Side-chain replacements in an antibody Fv modelled against a Cnu family protein

The starting design is an antibody Fv set against a largely helical Cnu family protein from Enterobacteriaceae. All structures and binding effects here are computed, not measured.

Target sequence: MTALDYLMKFRKISSSESLEKLFDHLNYTLTDNNELMNMYRAADHRRAELVSGGRLFDLGCVPKSVWRYVL

Starting design: VH: QVQLQQSGPELVKPGVSVKISCKASGYSFTFLYAYWVKQRPGQGLEWIGWINLYADDTKYNEKFKGKATLTADTSSSTASMQLSSLTSEDSAVYFCARAVFRYFQYWGQGTSVTVSS VL: DIVLTQSPASLAVSLGQRATISCRASESLLYGGYNVLNWYQQKPGQPPKLLIYRASILKSGIPARFSGSGSRTDFTLTINPVEADDVATYYCQQIKDSPFTFGSGTKLEIK

Backbone model:
């Protein structure tokens, strides 16, 4: 799956708590390095969206100012 | 497979500066932060600071302000730490780590710095 | 700075027995409903290896004989049963507030 595919999965979730549960599940079950890296990219992107009040950004288009609030 | 490769060991005299590099191979987009940790021989782990590669922002442990300078180059997926005005207290192994969210998941092999008088 | 106090500083345990390592924080480590505390294993000449994150979540590939428990300020790493491969130093780390401090470490030996 691509990073966009993972992002679309994460976008079905509207709370940080539910996002981190899905992240923990995928982080445990995925074994392929490419899949993990794509999933990580999407998870960070979705964390950025959620700290922006749920505002959606295109993949790779999160403003620099938003990344300061993703911990 | 993601690998963090740190620059080789440094044997230097007091008063000089050194620059330690940490390069990710494979998929460099996967980490938002590069963290640095100091470990003196037979001692515990000390957090030095982090750099947020996307925001071009840094945060330092106050203990290391003025000692350590963190930089990054996202195009080469390289994070660097410069240690200035070295003393024997700076003799340690220095680790870089790349964090996915709130834990250190990928660690470099460590860079030994030895300051001999 | 958040201080993490580990006990004991060293521990000798027979093979097949339980090892228990304590980490106490100078303030609550709750952040966003989670206890943001990690446990690491470090063997000589190696970088730290993540065992447990968020106090209790086992990292993929880590044996189930490792477990973490506790909340807010009091945390425990349990190794049961202890195996020879577990000879190492164990560190807790908080990632609630900068600086992201480590505990002083607990050295595990087989007696």
């Amino acid at each position: 799956m691509t990073a966009l595919d993972y992002l679309m999965k994460f976008r079905k979730i509207s709370s940080s708590e539910s996002l981190e549960k899905l992240f923990d599940h995928l982080n445990y079950t995925l074994t392929d390095n490419n899949e993990l890296m794509n999933m990580y990219r999407a998870a960070d992107h979705r964390r950025a969206e959620l700290v922006s009040g749920g505002r959606l950004f295109d993949l790779g288009c999160v403003p620099k100012s938003v990344w300061r609030y993703v911990l | 497979q993601v690998q963090l490769q740190q620059s080789g060991p440094e044997l230097v005299k007091p008063g000089v500066s050194v620059k330690i590099s940490c390069k990710a191979s494979g998929y460099s987009f996967t980490f938002l932060y590069a963290y640095w940790v100091k470990q003196r021989p037979g001692q515990g782990l000390e957090w030095i600071g982090w750099i947020n590669l996307y925001a071009d922002d840094t945060k330092y442990n106050e203990k290391f302000k003025g000692k350590a300078t963190l930089t990054a180059d996202t195009s080469s997926s390289t994070a660097s730490m410069q240690l200035s005005s070295l003393t024997s207290e700076d003799s340690a192994v220095y680790f870089c780590a790349r964090a996915v969210f709130r834990y250190f998941q990928y660690w470099g092999q460590g860079t030994s710095v030895t300051v001999s008088s | 700075d958040i201080v993490l106090t580990q006990s004991p500083a060293s521990l000798a345990v027979s093979l097949g027995q339980r090892a228990t390592i304590s980490c106490r924080a100078s303030e609550s480590l709750l952040y966003g409903g989670y206890n943001v505390l990690n446990w690491y294993q470090q063997k000589p000449g190696q970088p730290p290896k993540l065992l447990i994150y968020r106090a209790s979540i086992l990292k993929s590939g880590i044996p189930a004989r490792f477990s973490g428990s506790g909340s807010r300020t009091d945390f425990t790493l349990t190794i049961n049963p202890v195996e020879a491969d577990d000879v190492a130093t164990y560190y807790c780390q908080q990632i609630k507030d900068s600086p992201f401090t480590f505990g002083s470490g607990t050295k595990l030996e087989i007696k």

Heavy- and light-chain residues carry the prefixes H: and L: and are numbered sequentially along each chain; target residues have no prefix. Initially, the heavy-chain loops cover Phe23, Met37, Tyr40 and the C-terminal stretch from Trp67 to Leu71, while the light chain meets Glu20, Asp24 and Tyr28. Each variant is compared with the parent sequence, the best design up to that point.

The variant with L:Ile57→Thr/L:Leu58→Tyr is a stronger predicted hit than the parent sequence. In CDR-L2, the old residues only graze Asp24 and Tyr28, whereas the threonine rests against Asp24 and the tyrosine against Tyr28. A polar neighbour for the carboxylate and a broad ring for the aromatic plausibly fit better. Both replacements are kept.

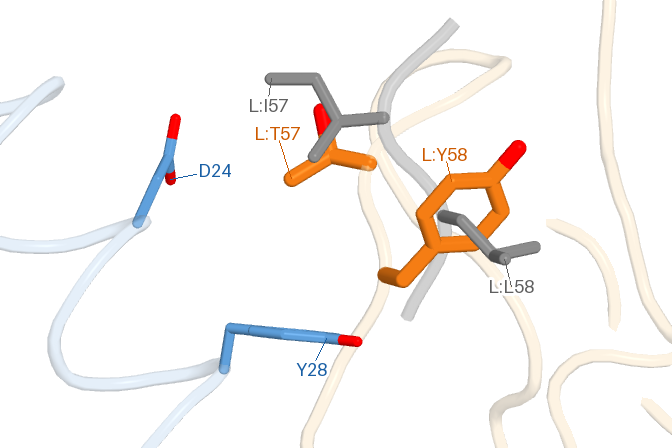
L:Ile57→Thr and L:Leu58→Tyr beside Asp24 and Tyr28, with old side chains gray, new ones orange and target residues blue. Here and below, any dashes link polar atoms that lie close in one sampled model; only those that persist from model to model count as bonds in the text.

For binding to the target, H:Phe31→Ile/H:Tyr106→Asn is predicted to be detrimental. Both rings lie against Met37, the tyrosine also against Tyr40, and neither smaller successor holds a contact. Uncovering this hydrophobic patch is a likely cost.

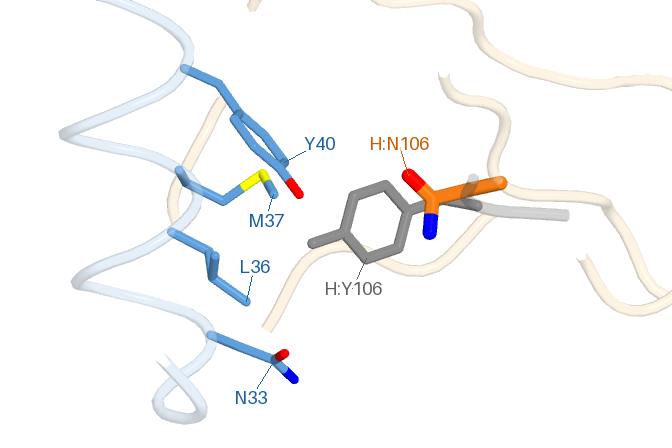
H:Tyr106→Asn near Met37 and Tyr40.

H:Tyr33→His/H:Tyr54→Arg/L:Gly32→Asp proves beneficial in the model. The arginine, in CDR-H2, preserves the packing on Trp67 and adds a salt bridge to Asp44, which may outweigh the histidine's loss of a hydrogen bond to the Val70 backbone. The aspartate has no persistent contact. All three are carried forward.

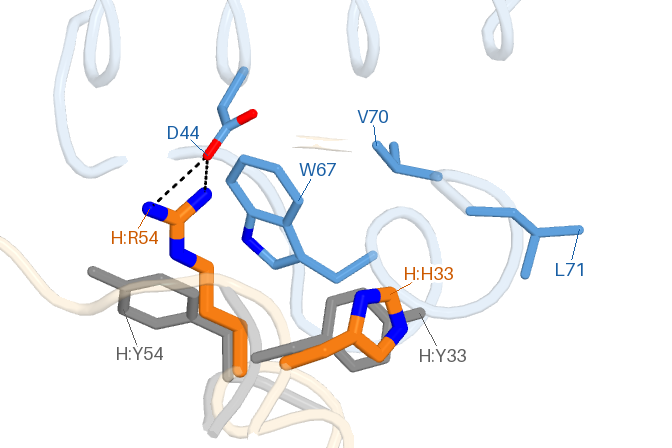
H:Tyr54→Arg and H:Tyr33→His with Asp44, Trp67, Val70 and Leu71.

The variant with L:Tyr34→Val/L:Arg54→Thr/L:Tyr58→Phe is a weaker predicted hit. The salt bridge from L:Arg54 to Asp24 disappears, the phenylalanine does not maintain the packing on Tyr28, and the valine only brushes Glu17. The whole Fv shifts, obscuring individual effects.

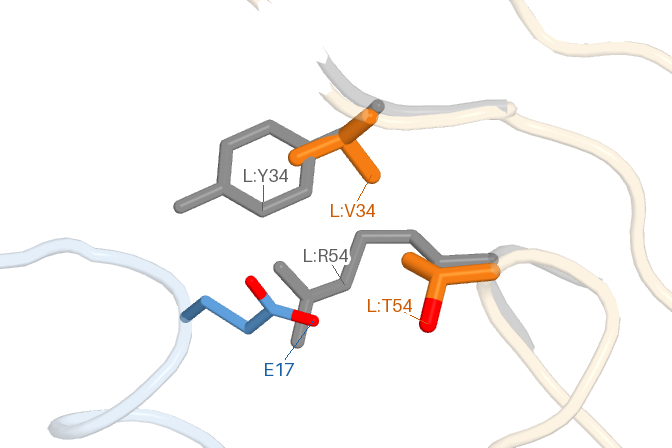
L:Tyr34→Val and L:Arg54→Thr near Glu17, with the old binder laid onto the new pose.

H:Tyr27→Glu/H:Phe101→Pro/H:Tyr106→Gly is expected to be strongly detrimental. The tyrosines normally cover Met37, and the phenylalanine in CDR-H3 reaches Glu20, Arg47 and Leu71. Without these rings no reliable placement emerges, perhaps because both packing surface and loop shape are disturbed.

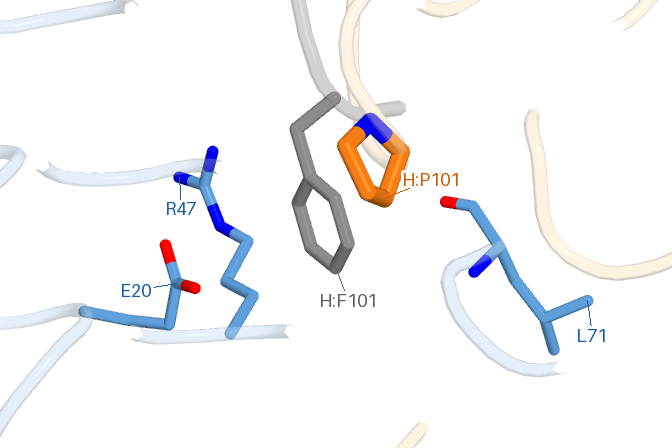
H:Phe101→Pro with Glu20, Arg47 and Leu71.

H:Phe29→Leu/H:Arg54→Tyr/L:Tyr58→Leu does considerable harm to predicted binding. Position 29 lets go of Met37, Tyr40 and Arg41, and position 58 loosens from Tyr28. The restored tyrosine still meets Trp67 but has no charge to pair with Asp44.

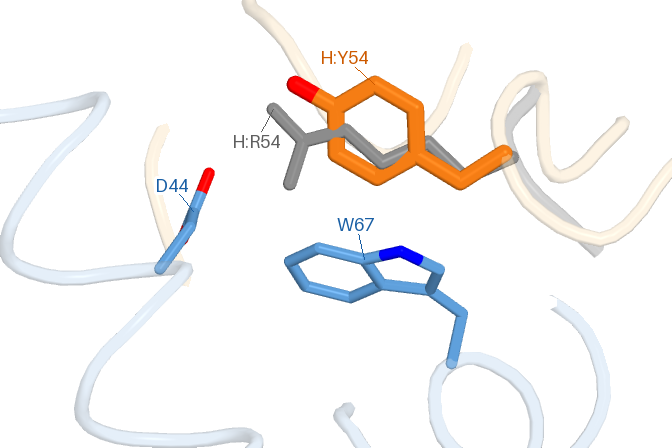
H:Arg54→Tyr beside Asp44 and Trp67.

The variant with H:Phe29→Leu/L:Tyr34→Leu/L:Tyr58→Leu is a weaker predicted hit. L:Leu34 settles against Glu17 and Glu20, which the tyrosine only skims, but the other leucines lose the contacts their aromatic predecessors make. Those losses seem to dominate, even with H:Arg54 present.

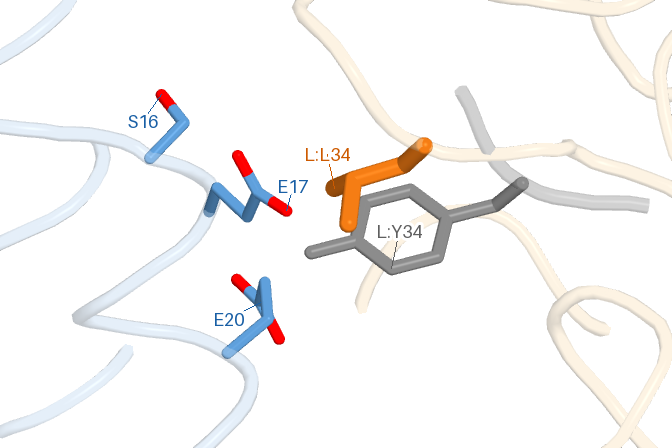
L:Tyr34→Leu near Ser16, Glu17 and Glu20.

For target binding, H:Ser28→Gln/H:Phe31→Leu/H:Phe101→Tyr is computed to be beneficial. In CDR-H1, the longer glutamine gains a hydrogen bond to Arg41, and the leucine packs against Met37 and Arg41 as H:Phe29 withdraws from them. H:Tyr101 adds Val70 to the phenylalanine's contacts, and neighbouring H:Arg102 forms a main-chain hydrogen bond with Leu71. The gain cannot be apportioned, and all three join the parent sequence.

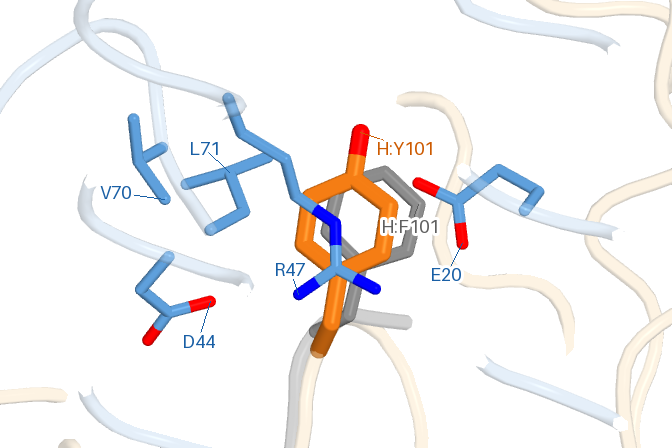
H:Phe101→Tyr among Glu20, Asp44, Arg47, Val70 and Leu71.

H:Tyr103→Leu/L:Tyr53→Glu/L:Ser60→Pro is very harmful in the model. The replaced residues supply hydrogen bonds to Asp24, Asn27 and the Tyr28 backbone, and the variant has no dependable pose. Losing these donors while bringing a negative charge toward Asp24 could explain this.

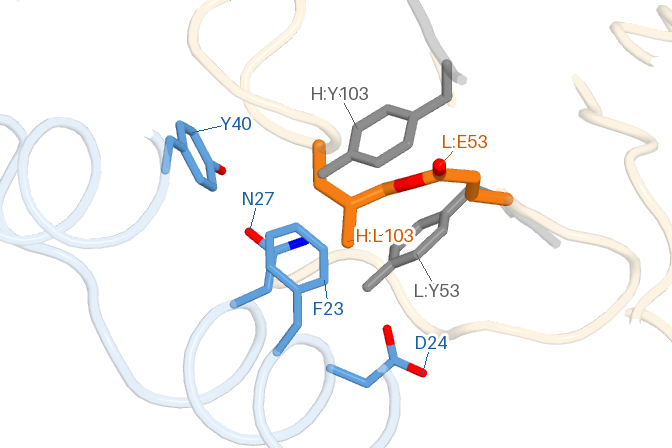
H:Tyr103→Leu and L:Tyr53→Glu with Phe23, Asp24, Asn27 and Tyr40, the variant laid onto the earlier pose.

The variant with H:Leu31→Ile/H:Tyr103→Ile/L:Lys59→Ala is a much weaker predicted hit. H:Ile103 touches Phe23 but cannot hydrogen-bond to Asn27, which also loses the lysine's packing. Isoleucine at position 31 again makes no lasting contact, suggesting that branching near the backbone fits poorly there.

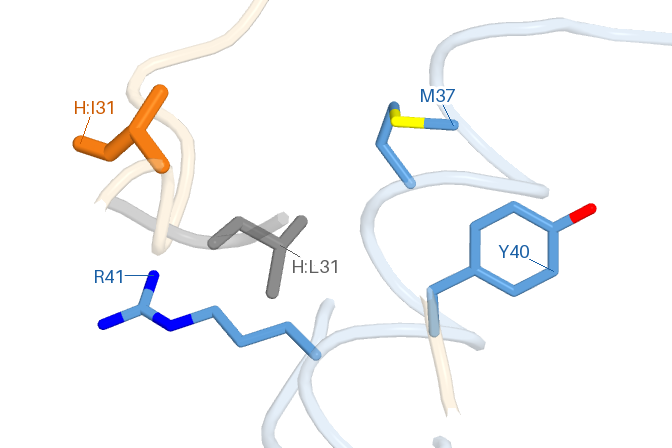
H:Leu31→Ile near Met37, Tyr40 and Arg41.

H:Gly26→Gln/H:Asp56→Leu/H:Asp57→Trp is predicted to be strongly detrimental. The tryptophan gains packing on Trp67 and Arg68, but the glycine's backbone hydrogen bond to Asn33 and the salt bridge from H:Asp56 to Lys64 are lost, and the pose moves. Added bulk apparently does not compensate for these polar anchors.

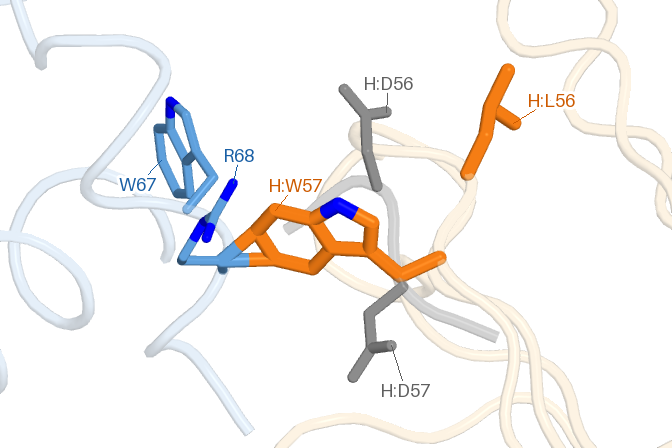
H:Asp57→Trp and H:Asp56→Leu near Trp67 and Arg68, with the old binder laid onto the new pose.

H:Arg102→Phe/L:Leu30→Ile/L:Tyr58→Leu greatly harms modelled binding. The phenylalanine stays against Leu71 but without the main-chain hydrogen bond, and Tyr28 again loses its partner ring; either could matter. Position 30 has no stable contact before or after.

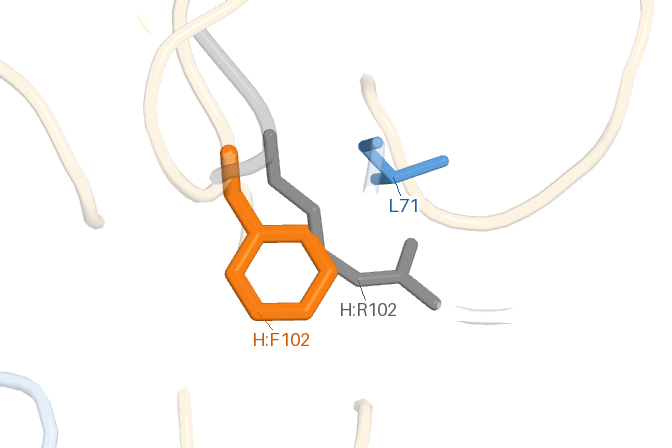
H:Arg102→Phe beside Leu71, with the old binder laid onto the new pose.

The variant with L:Tyr58→Ile/L:Ser60→Thr is a much weaker predicted hit. Threonine retains serine's hydrogen bond to the Tyr28 backbone, though not its packing, while isoleucine scarcely reaches Tyr28. Given the earlier variants, the missing tyrosine is the likelier cause.

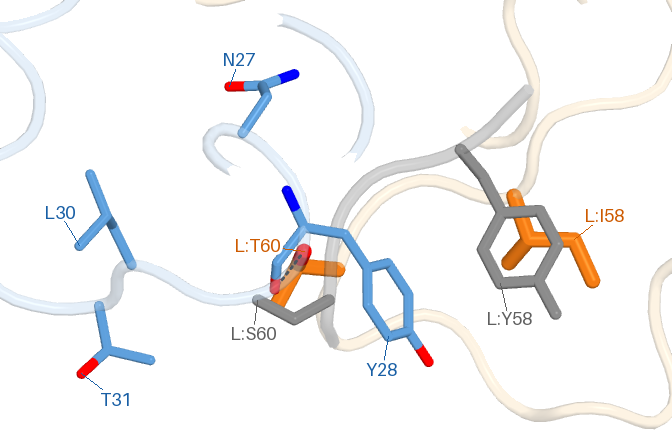
L:Ser60→Thr and L:Tyr58→Ile near Asn27 and Tyr28.

For binding to the target, L:Asp32→Lys/L:Ser60→Gln is predicted to be roughly neutral. Hydrogen bonds to Ser16 and the Tyr28 backbone both go, although the glutamine still leans on Tyr28. These bonds appear dispensable, and the parent sequence is retained.

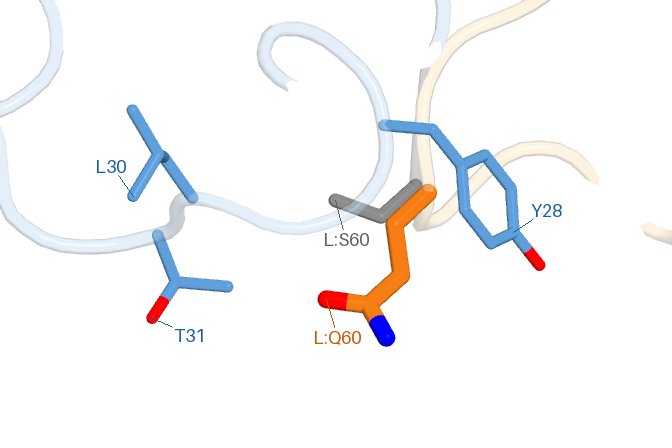
L:Ser60→Gln near Tyr28, Leu30 and Thr31.

H:Asp57→Lys/L:Tyr34→Phe/L:Lys59→Arg is very harmful to computed binding. The new lysine brings positive charge close to Arg68, a probable source of repulsion. The phenylalanine forfeits the tyrosine's hydrogen bonds to the Ser16 and Glu17 backbone, while the arginine maintains packing on Asn27.

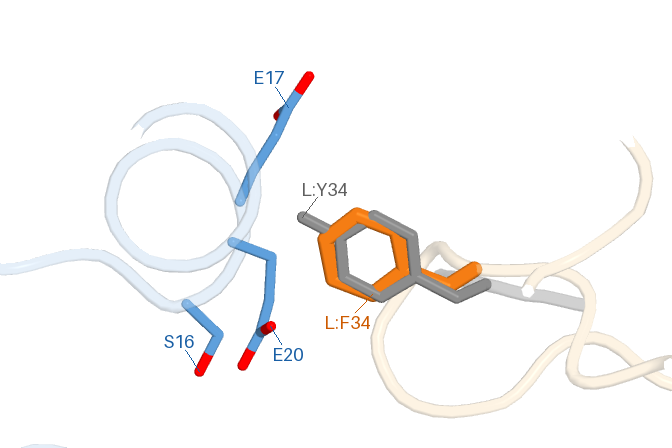
L:Tyr34→Phe with Ser16, Glu17 and Glu20.

The variant with L:Tyr34→Leu/L:Ser60→Thr/L:Ile95→Met is a stronger predicted hit. The leucine gives up the same backbone bonds but stays against Glu20, the threonine keeps its bond to Tyr28, and the methionine does not engage the target. These contacts do not explain the gain, although a salt bridge appearing between H:Asp57 and Arg68 may contribute. All three are adopted.

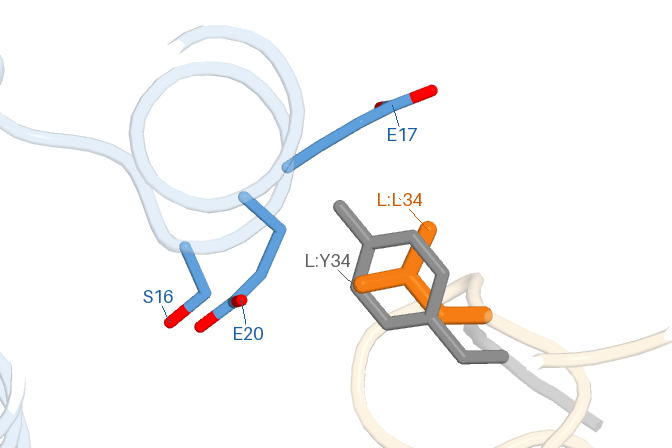
L:Tyr34→Leu beside Ser16, Glu17 and Glu20.

H:Ala55→Ile/L:Tyr53→Glu/L:Tyr58→Ala is expected to be strongly detrimental. The isoleucine adds Lys64 to its contacts with Trp67 and Arg68, but the alanine abandons Tyr28. At framework position 53, glutamate bonds to Tyr28 yet surrenders the tyrosine's hold on Phe23, Asp24 and Asn27, and probably repels Asp24.

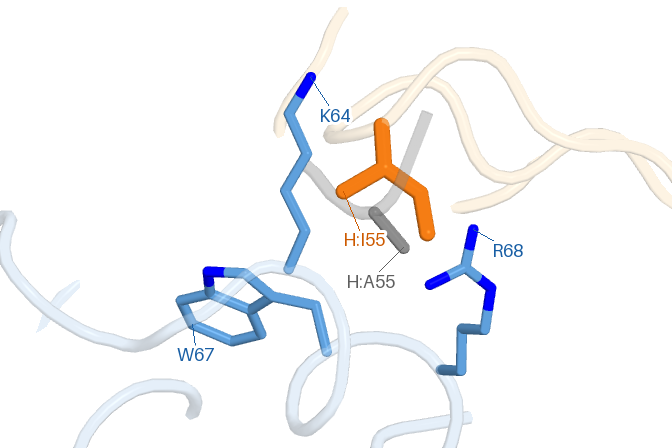
H:Ala55→Ile with Lys64, Trp67 and Arg68.

L:Tyr53→Trp/L:Tyr58→Val does substantial harm in the model. Tryptophan still hydrogen-bonds to Asp24 but misses Phe23 and Asn27, and valine hardly meets Tyr28. The salt bridge from H:Asp57 to Arg68 also lapses.

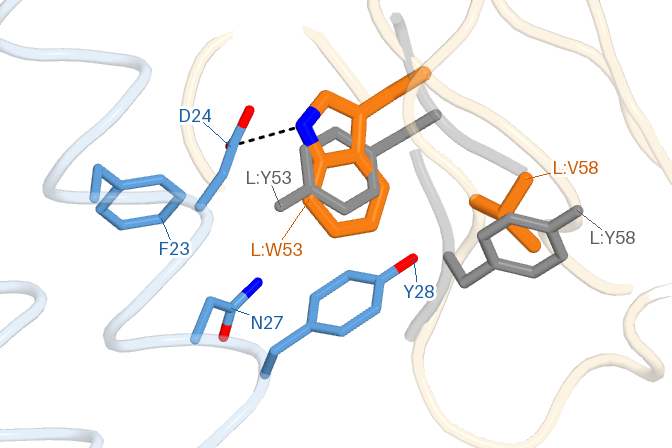
L:Tyr53→Trp and L:Tyr58→Val with Phe23, Asp24, Asn27 and Tyr28.

The best design overall is the parent sequence established by L:Tyr34→Leu/L:Ser60→Thr/L:Ile95→Met. It also carries L:Asp32, L:Thr57, L:Tyr58, H:Gln28, H:Leu31, H:His33, H:Arg54 and H:Tyr101. It is predicted to bind far better than the start, with a confidently modelled interface.

Final design: VH: QVQLQQSGPELVKPGVSVKISCKASGYQFTLLHAYWVKQRPGQGLEWIGWINLRADDTKYNEKFKGKATLTADTSSSTASMQLSSLTSEDSAVYFCARAVYRYFQYWGQGTSVTVSS VL: DIVLTQSPASLAVSLGQRATISCRASESLLYDGLNVLNWYQQKPGQPPKLLIYRASTYKTGIPARFSGSGSRTDFTLTINPVEADDVATYYCQQMKDSPFTFGSGTKLEIK

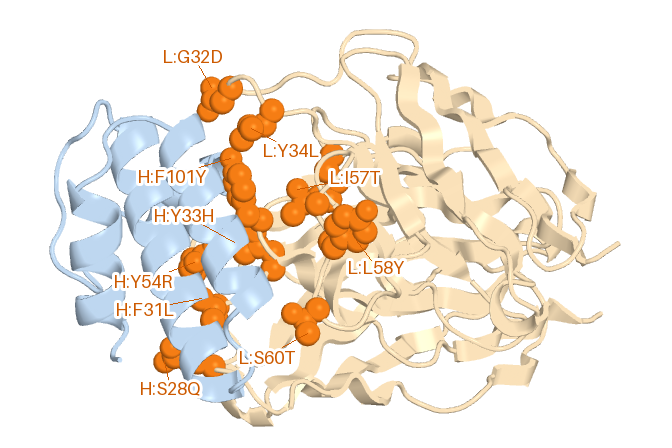
The final complex, with the target pale blue, the binder pale orange and side chains that differ from the start as orange spheres.

No replacement is tested alone, so the preferences of this target are inferred from combinations. The predictions favor tyrosines along the helix bearing Phe23 to Tyr28: L:Tyr58 against Tyr28, L:Tyr53 across Phe23, Asp24 and Asn27, and H:Tyr103 bonded to Asn27. They favor hydrophobic cover for Met37 from H:Tyr27 and H:Leu31, a polar partner for Arg41 in H:Gln28, and a CDR-H3 with an aromatic at position 101 and H:Arg102 against Leu71. Charges are best matched locally, with L:Arg54 at Glu20 and Asp24, H:Arg54 at Asp44, and H:Asp56 and H:Asp57 at Lys64 and Arg68. Light-chain positions 32, 34 and 60 appear more tolerant. The models argue against negative charge beside Asp24, positive charge beside Arg68, isoleucine at heavy-chain position 31 and, most consistently, giving up L:Tyr58.